# Shaping a nanobody against RelE

Our target is the bacterial translation repressor RelE: MSYTVVLTNPAKKQIRKLPRSVQEQIIFMLEGLSEDPRPYHSTKLVGHQTAWRIKVGQYRVIYDIFDAELVVSVVRAAHRREVYR

Our starting binder is this nanobody: QVQLQESGGGLEQPGGSLRLSCATSGVTFILHSMGWYRQAPGKQRELVATFRIYLGGEYADFVEGRFTISRDNAKNTVYLQMNGLRPEDTAVYYCHAAHYDRRSRRRVDYWGQGTQVTVSS

Here is the predicted structure of the unmutated complex.
Amino acid sequence: MSYTVVLTNPAKKQIRKLPRSVQEQIIFMLEGLSEDPRPYHSTKLVGHQTAWRIKVGQYRVIYDIFDAELVVSVVRAAHRREVYR
Amino acid sequence: QVQLQESGGGLEQPGGSLRLSCATSGVTFILHSMGWYRQAPGKQRELVATFRIYLGGEYADFVEGRFTISRDNAKNTVYLQMNGLRPEDTAVYYCHAAHYDRRSRRRVDYWGQGTQVTVSS
Repeated sequence: MSYTVVLTNPAKKQIRKLPRSVQEQIIFMLEGLSEDPRPYHSTKLVGHQTAWRIKVGQYRVIYDIFDAELVVSVVRAAHRREVYR
Repeated sequence: QVQLQESGGGLEQPGGSLRLSCATSGVTFILHSMGWYRQAPGKQRELVATFRIYLGGEYADFVEGRFTISRDNAKNTVYLQMNGLRPEDTAVYYCHAAHYDRRSRRRVDYWGQGTQVTVSS
């Protein structure tokens, strides 16, 4: 069962500011989420209904999973020290 | 074996339009980016526009809204619609594609042979 991965406009802008190699690693990781939105190295965010986090180097990618719609919505990508601001 | 074939180049007047096409063949994996570079005589090859999976289209500053990149997944083809052509757009335009190979963890780049675009009065 395959999920549609989409990015919010803020998430796209955030990703484009990152080092190019990190952008490529994030794109690679997002491709994997379409097949498995909850890989073993992902973490569900406490206190959130749909939000998950995955690590890419020093960066964190926050996304929402909507199982009824088969959608993963990437909402934030930032350095680990800034991702929750 | 991945092959990129450009078409649509030619001679045009300033202010004119051209549509470049790049057909891909031999691809059994997801291309993470497809786009266009150009090279004028005596200059270095430079990015014109790229379409990146999930991120969409990105353009060099010199494009100034005159060109539009698009992709037809059913035909495995990427297009560059070039409007408002200027003499400085004269160059060989190369199709470029890249994928991230999961097994080797390396980016692999592919290049076409190029198509000449000439803009002159």

The site lies mostly on RelE's helices. Ile15, Ile27, Phe28 and Leu30 offer hydrophobic surface, joined by Val5 and Leu7 on a strand. Around them sit basic Lys12, Arg16 and Arg20, polar Gln23, and acidic Glu24 and Glu31.

Every structure and binding change here is computed, and none is confirmed by measurement. Numbering is sequential, not an antibody scheme, and each design is built on and compared with the working design, the best so far.

## 1. I30T/Y54F/Y100I

We start in all three binding loops. Ile30 in CDR1 touches target Glu31, and Tyr100 in CDR3 touches target Phe28. Tyr54 in CDR2 lies against the target's Val5, Leu7, Ile27, Leu30 and Glu31.

In the calculations, the trio appears to boost binding, so this becomes our working design. Thr30 only grazes Glu31, Phe54 keeps tyrosine's neighbours, Ile100 adds target Glu24, and binder Arg105 reaches Phe28. Shedding a hydroxyl may suit the greasy patch around Phe54, but we cannot apportion credit.

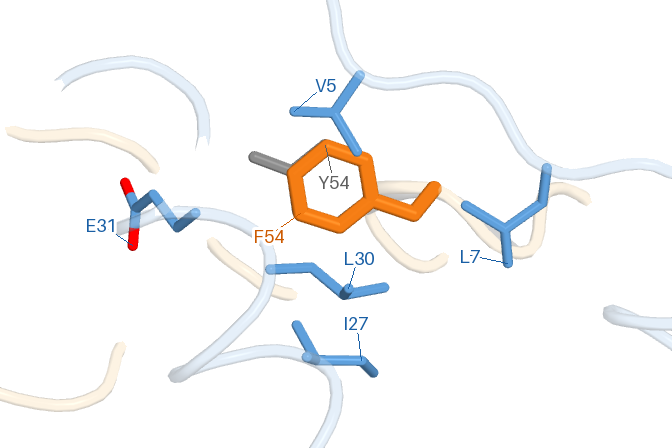
Y54F beside target Val5, Leu7, Ile27, Leu30 and Glu31, with the old side chain gray, the new one orange and the target blue. Dashes in these pictures mark polar contacts in a single prediction; the discussion ignores those that don't recur across predictions.

## 2. R52I/G56P/E58M

In CDR2, Arg52 hydrogen-bonds to target Gln23 and touches Ile27, near the like-charged Arg20. Gly56 brushes target Arg16, while Glu58 forms salt bridges with Arg16 and Arg20.

The prediction flags a large affinity loss. Ile52 keeps only Ile27, Met58 loses the bridges, and binder Leu55 loses its backbone hydrogen bond to Arg16. Stripping these polar links probably hurts, and proline may strain the loop.

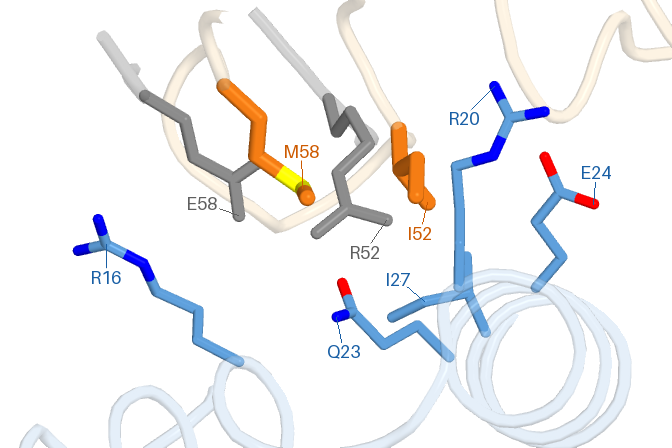
R52I/E58M with target Arg16, Arg20, Gln23, Glu24 and Ile27.

## 3. I53V/F54L/L55I

Now consider CDR2's hydrophobic stretch. Ile53 touches target Ile27, Phe54 covers its greasy patch, and Leu55 meets target Lys12, Ile15 and Ile27.

Put simply, this binder is predicted to stick less tightly. Val53 shifts to target Glu31, Leu54 loses Ile27 and Glu31, and Ile55 loses Lys12. Shape seems to matter alongside hydrophobicity.

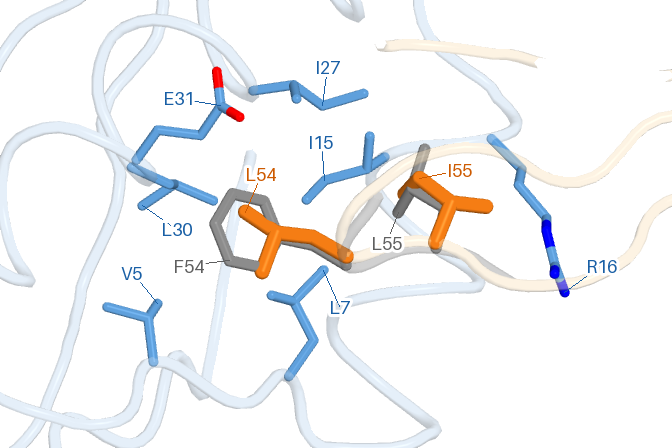
F54L/L55I with target Val5, Leu7, Ile15, Arg16, Ile27, Leu30 and Glu31.

## 4. R52K/F54Y/G57Q

Here we change Arg52, which bonds to target Gln23, restore the hydroxyl on Phe54, and enlarge Gly57, which skims target Arg16.

Think of this as a predicted downgrade. Lys52 keeps the bond, Tyr54 keeps the ring's contacts, and Gln57 finds no steady partner. Binder Glu58 and Arg102 lose salt bridges to target Arg20 and Glu31, respectively, which may explain the cost.

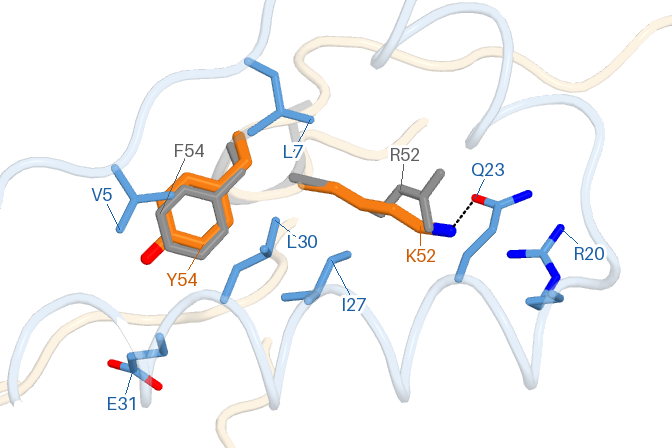
F54Y/R52K with target Val5, Leu7, Arg20, Gln23, Ile27, Leu30 and Glu31.

## 5. F54N

Phe54, lying across target Val5, Leu7, Ile27 and Leu30, becomes a small polar amide.

If the binder takes on F54N, its engagement is expected to be severely impaired. The model cannot place it reliably. With nothing else mutated, we can infer that this patch needs a substantial hydrophobic partner.

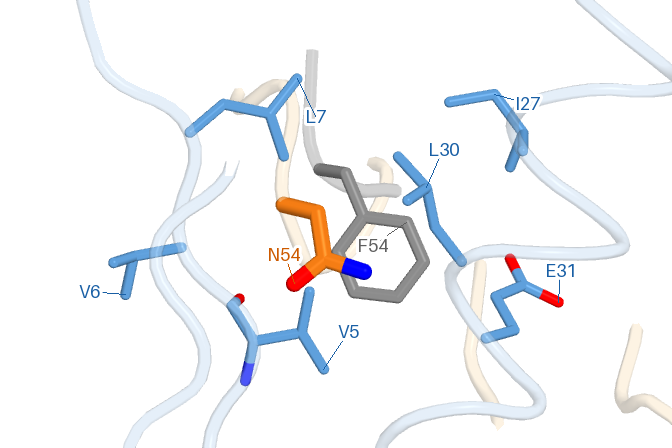
F54N with target Val5, Val6, Leu7, Ile27, Leu30 and Glu31.

## 6. R102L

Over in CDR3, Arg102 rests on target Phe28 and pairs with Glu31.

By the calculations, R102L appears to compromise binding. Leucine still meets Phe28 but cannot form the salt bridge. Binder Ile100 also loses Phe28, and Arg52 loses target Ile27. Arginine probably fits because it supplies both packing and charge.

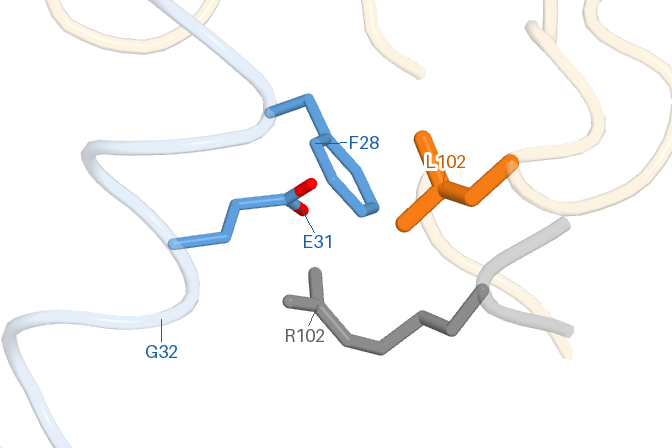
R102L with target Phe28, Glu31 and Gly32.

## 7. I53L

Ile53 touches target Ile27, and leucine simply moves its branch one carbon outward.

The model flags a possible affinity gain, and we carry I53L forward. Leu53 touches both Ile27 and target Glu31. Its shape may fit this stretch of helix more snugly.

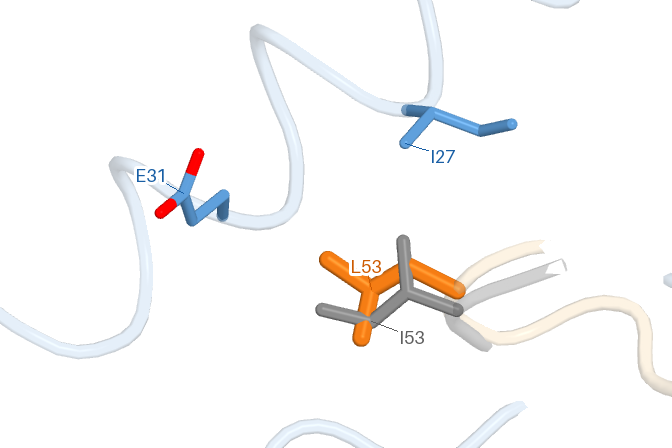
I53L with target Ile27 and Glu31.

## 8. S33R

Ser33 in CDR1 has no lasting target contact, and arginine brings length and charge.

In plain terms, the binder is predicted to stick about as before, so we keep serine. Arg33 and binder Arg52 both bridge to target Glu24. However, Arg33 approaches positive target Arg20, and binder His32 loses packing against target Ile27 and Phe28. Gains and losses may cancel.

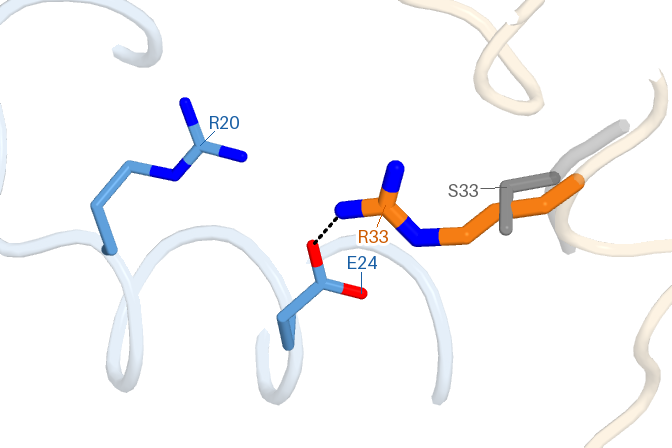
S33R with target Arg20 and Glu24.

## 9. R52K/D101E/R105F

Arg52 lies along target Arg20 and Gln23. In CDR3, Asp101 grazes target Phe28 and Arg105 leans on it.

Think of this set as a major predicted downgrade. Glu101 and Phe105 keep similar contacts, and Lys52 still bonds to Gln23. But binder Glu58 loses its bridge to Arg20, as it did with the earlier lysine. Arginine may help organize this charged corner, though the mutations are not separated.

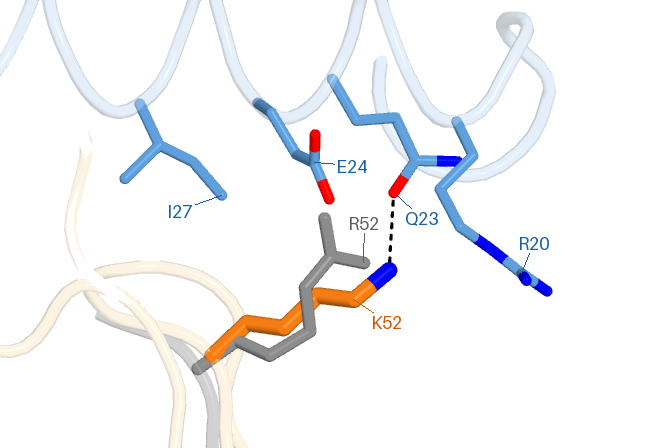
R52K with target Arg20, Gln23, Glu24 and Ile27.

## 10. R52K/F54D/R107I

These mutations replace Arg52 beside target Gln23, Phe54 on the hydrophobic patch, and Arg107, which pairs with target Glu24.

With all three, predicted engagement is badly impaired, and no trustworthy arrangement emerges. Aspartate would put negative charge against greasy residues and target Glu31. That fits the asparagine result, although the other mutations may contribute.

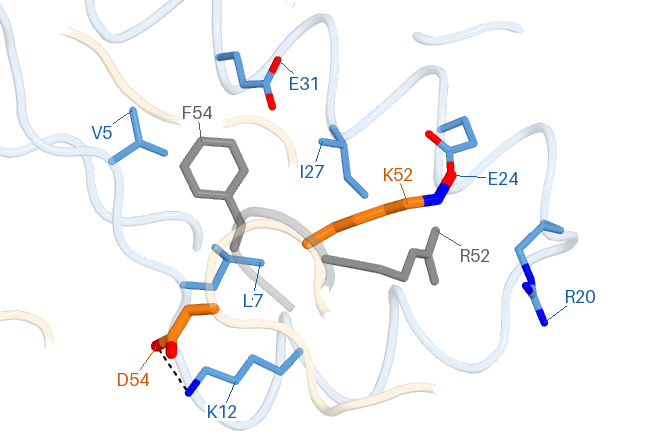
F54D/R52K with target Val5, Leu7, Lys12, Arg20, Glu24, Ile27 and Glu31.

## 11. G57A

Gly57 in CDR2 now has no steady target contact, and alanine adds just a methyl group.

Computationally, G57A appears to boost binding, and it joins the working design. Ala57 makes no lasting contact either, but binder Arg52 gains a salt bridge to target Glu24. The effect is probably indirect, perhaps a steadier loop.

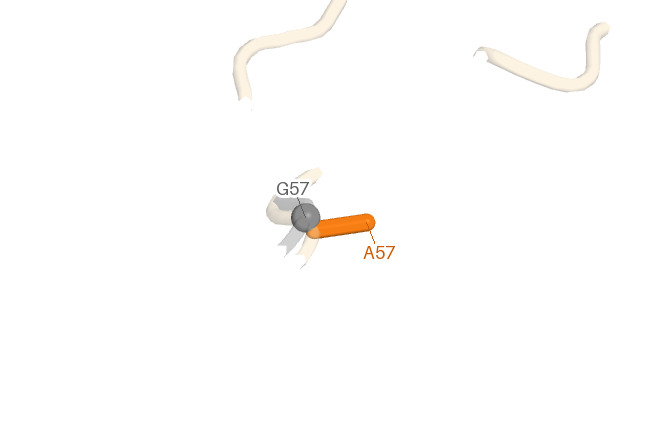
G57A, with no target residue close enough to draw.

## 12. S104T

Ser104 in CDR3 has no regular partner on the target, and it too gains a methyl.

The prediction suggests essentially unchanged affinity, so serine stays. Thr104 also remains clear of the target, which presumably leaves it little to influence.

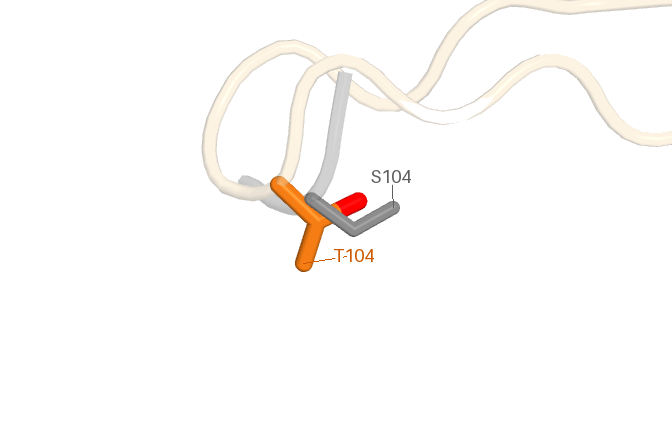
S104T, with no target residue near enough to show.

## 13. L53G

Glycine removes the Leu53 side chain, which rests on target Ile27 and Glu31.

Put simply, the modelled binder sticks far less tightly. Both contacts vanish, and neighbouring Phe54 loses Ile27, although binder His32 gains a hydrogen bond to target Glu24. Leucine likely both fills space and supports the ring next door.

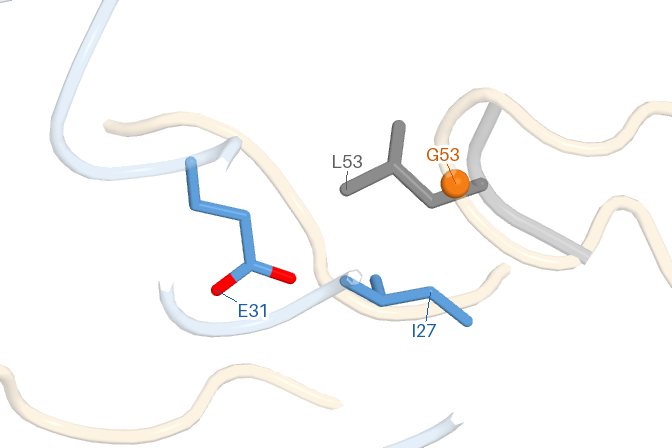
L53G with target Ile27 and Glu31.

## 14. R52L/L53F/D101V

Arg52 now links to target Gln23 and Glu24, Leu53 touches target Ile27 and Glu31, and Asp101 skims target Phe28.

Think of this as a steep downgrade in predicted binding. Phe53 and Val101 keep their predecessors' neighbours, but Leu52 touches only Ile27, and binder Arg102 loses its hydrogen bond to Phe28's backbone. Those polar losses may outweigh new contacts elsewhere, such as binder Glu58 pairing with target Arg16.

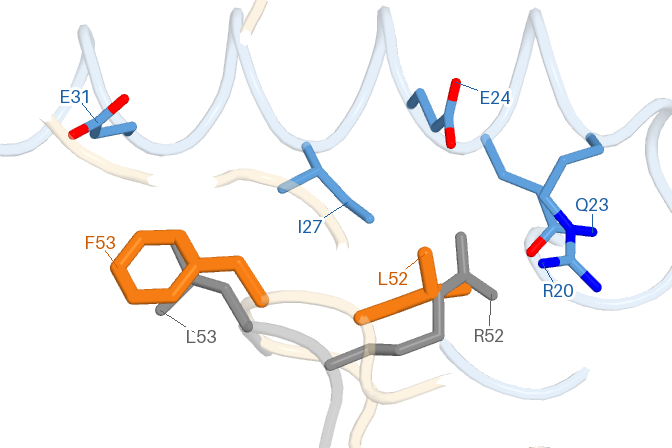
R52L/L53F with target Arg20, Gln23, Glu24, Ile27 and Glu31.

## 15. S33R/A98M/R105G

Ser33 and CDR3's Ala98 lack steady target contacts, while Arg105 lies against target Phe28.

If the binder takes on these three, its predicted engagement is roughly preserved, and the working design stands. Arg33 pairs with target Glu24 near Arg20, while Met98 and Gly105 find no partner. Binder His32 loses its hydrogen bond to target Glu31. Arg105 may be dispensable, or its loss may be offset.

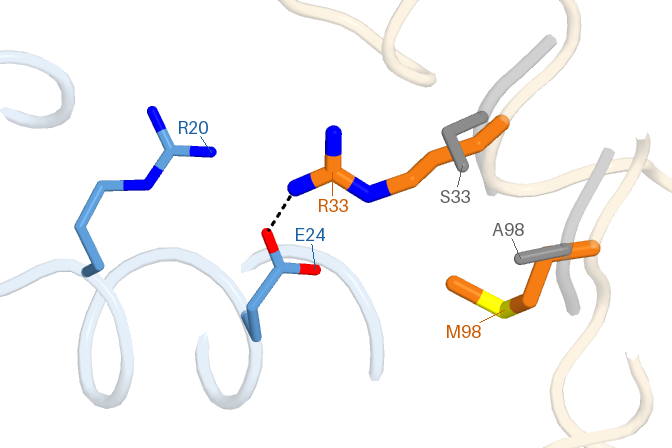
S33R/A98M with target Arg20 and Glu24.

## 16. S33R

We revisit the noncontacting Ser33 alone, now with Ala57 in place.

In this calculation, S33R appears to compromise binding heavily. Arg33 pairs with target Glu31 instead of Glu24, while binder Thr30 loses its packing and His32 its hydrogen bond to Glu31. Arginine may be displacing them, but that bond also disappears in design 15, so the contacts do not fully explain the difference.

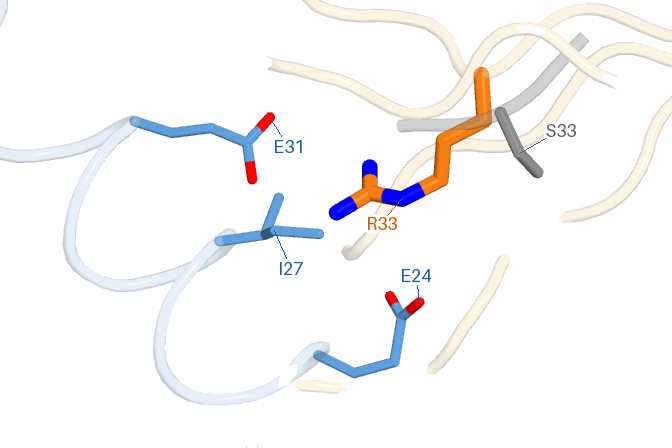
S33R with target Glu24, Ile27 and Glu31.

## 17. D101E

Asp101 just grazes target Phe28, and glutamate extends the same charge by one carbon.

The model flags no real affinity change, so we retain aspartate. Glu101 is equally peripheral. This hints that the other mutations account for design 9's predicted loss.

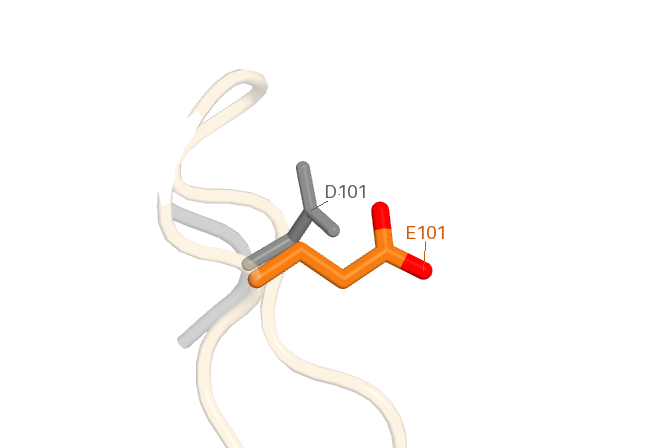
D101E, with no target residue within drawing range.

## 18. L55D/E58W/R102D

Leu55 meets target Lys12, Ile15 and Ile27, with a backbone bond to Arg16. Glu58 pairs with target Arg20, and Arg102 engages target Phe28 and Glu31.

Simply put, this binder is expected to stick far less tightly, and its placement is too uncertain to read contacts. Plausibly, Asp55 puts charge on hydrophobic surface, Trp58 forfeits a salt bridge, and Asp102 repels Glu31.

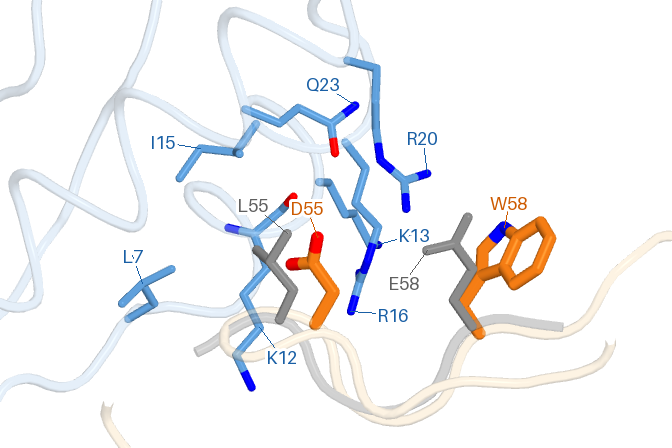
L55D/E58W laid onto the earlier design's pose, with target Leu7, Lys12, Lys13, Ile15, Arg16, Arg20 and Gln23.

## 19. R52P/L53I/D101N

Again we change Arg52, partner to target Gln23 and Glu24, along with Leu53 on target Ile27 and Glu31, and Asp101 beside target Phe28.

Think of this as a large computed downgrade. Pro52 and Ile53 touch only Ile27, Asn101 remains marginal, and binder Arg102 loses its bond to Phe28's backbone. Lost polar links and the reversal of I53L probably both contribute.

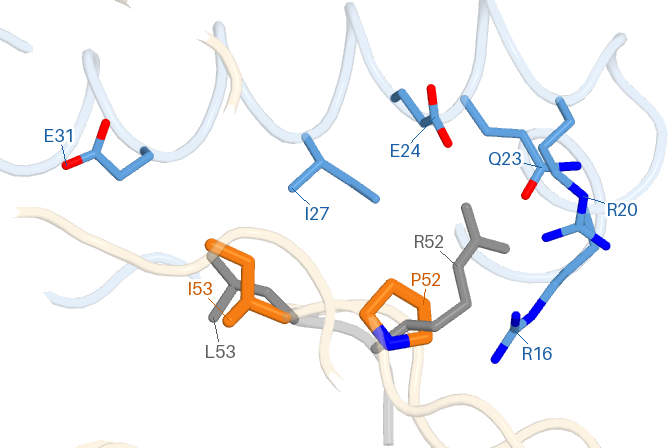
R52P/L53I with target Arg16, Arg20, Gln23, Glu24, Ile27 and Glu31.

## What RelE asks of a binder

The best design overall is design 11, carrying I30T/I53L/Y54F/G57A/Y100I: QVQLQESGGGLEQPGGSLRLSCATSGVTFTLHSMGWYRQAPGKQRELVATFRLFLGAEYADFVEGRFTISRDNAKNTVYLQMNGLRPEDTAVYYCHAAHIDRRSRRRVDYWGQGTQVTVSS

It is predicted to bind far better than the starting nanobody, with a confidently modelled interface.

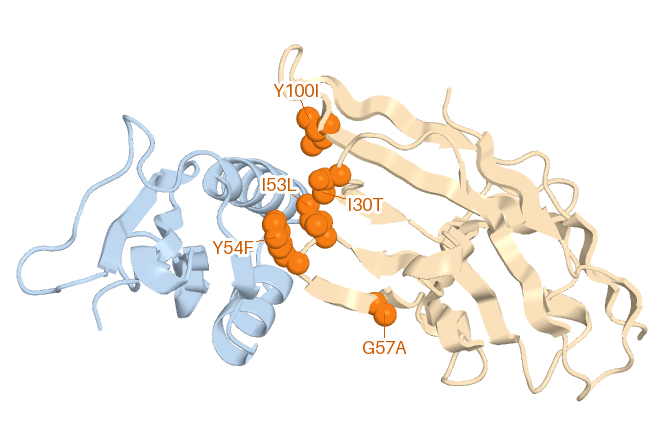
The whole final complex, with the target pale blue, the binder pale orange and side chains that differ from the start as orange spheres.

The predictions favor a hydrophobic CDR2 core: Leu53 against target Ile27 and Glu31, Phe54 across target Val5, Leu7 and Leu30, and Leu55 by target Ile15. Nearby, alanine is preferred over glycine at binder position 57, apparently through an indirect effect.

Around that core, they favor matched polar partners. Binder Arg52 serves target Gln23 and Glu24, binder Glu58 pairs with target Arg20, and binder Arg102 engages target Phe28 and Glu31. Every design replacing Arg52 fares worse, though always with other mutations present. Binder Thr30 and His32 add contacts to target Glu31, and Ile100 to target Phe28, with their individual contributions unresolved. Binder positions 101 and 104 tolerate the conservative swaps tried.

Finally, the predictions argue against small polar or acidic residues at binder position 54, glycine at 53, and giving up the charge at 102. Arginine at 33 is neutral at best, a reminder that a new salt bridge need not improve predicted binding.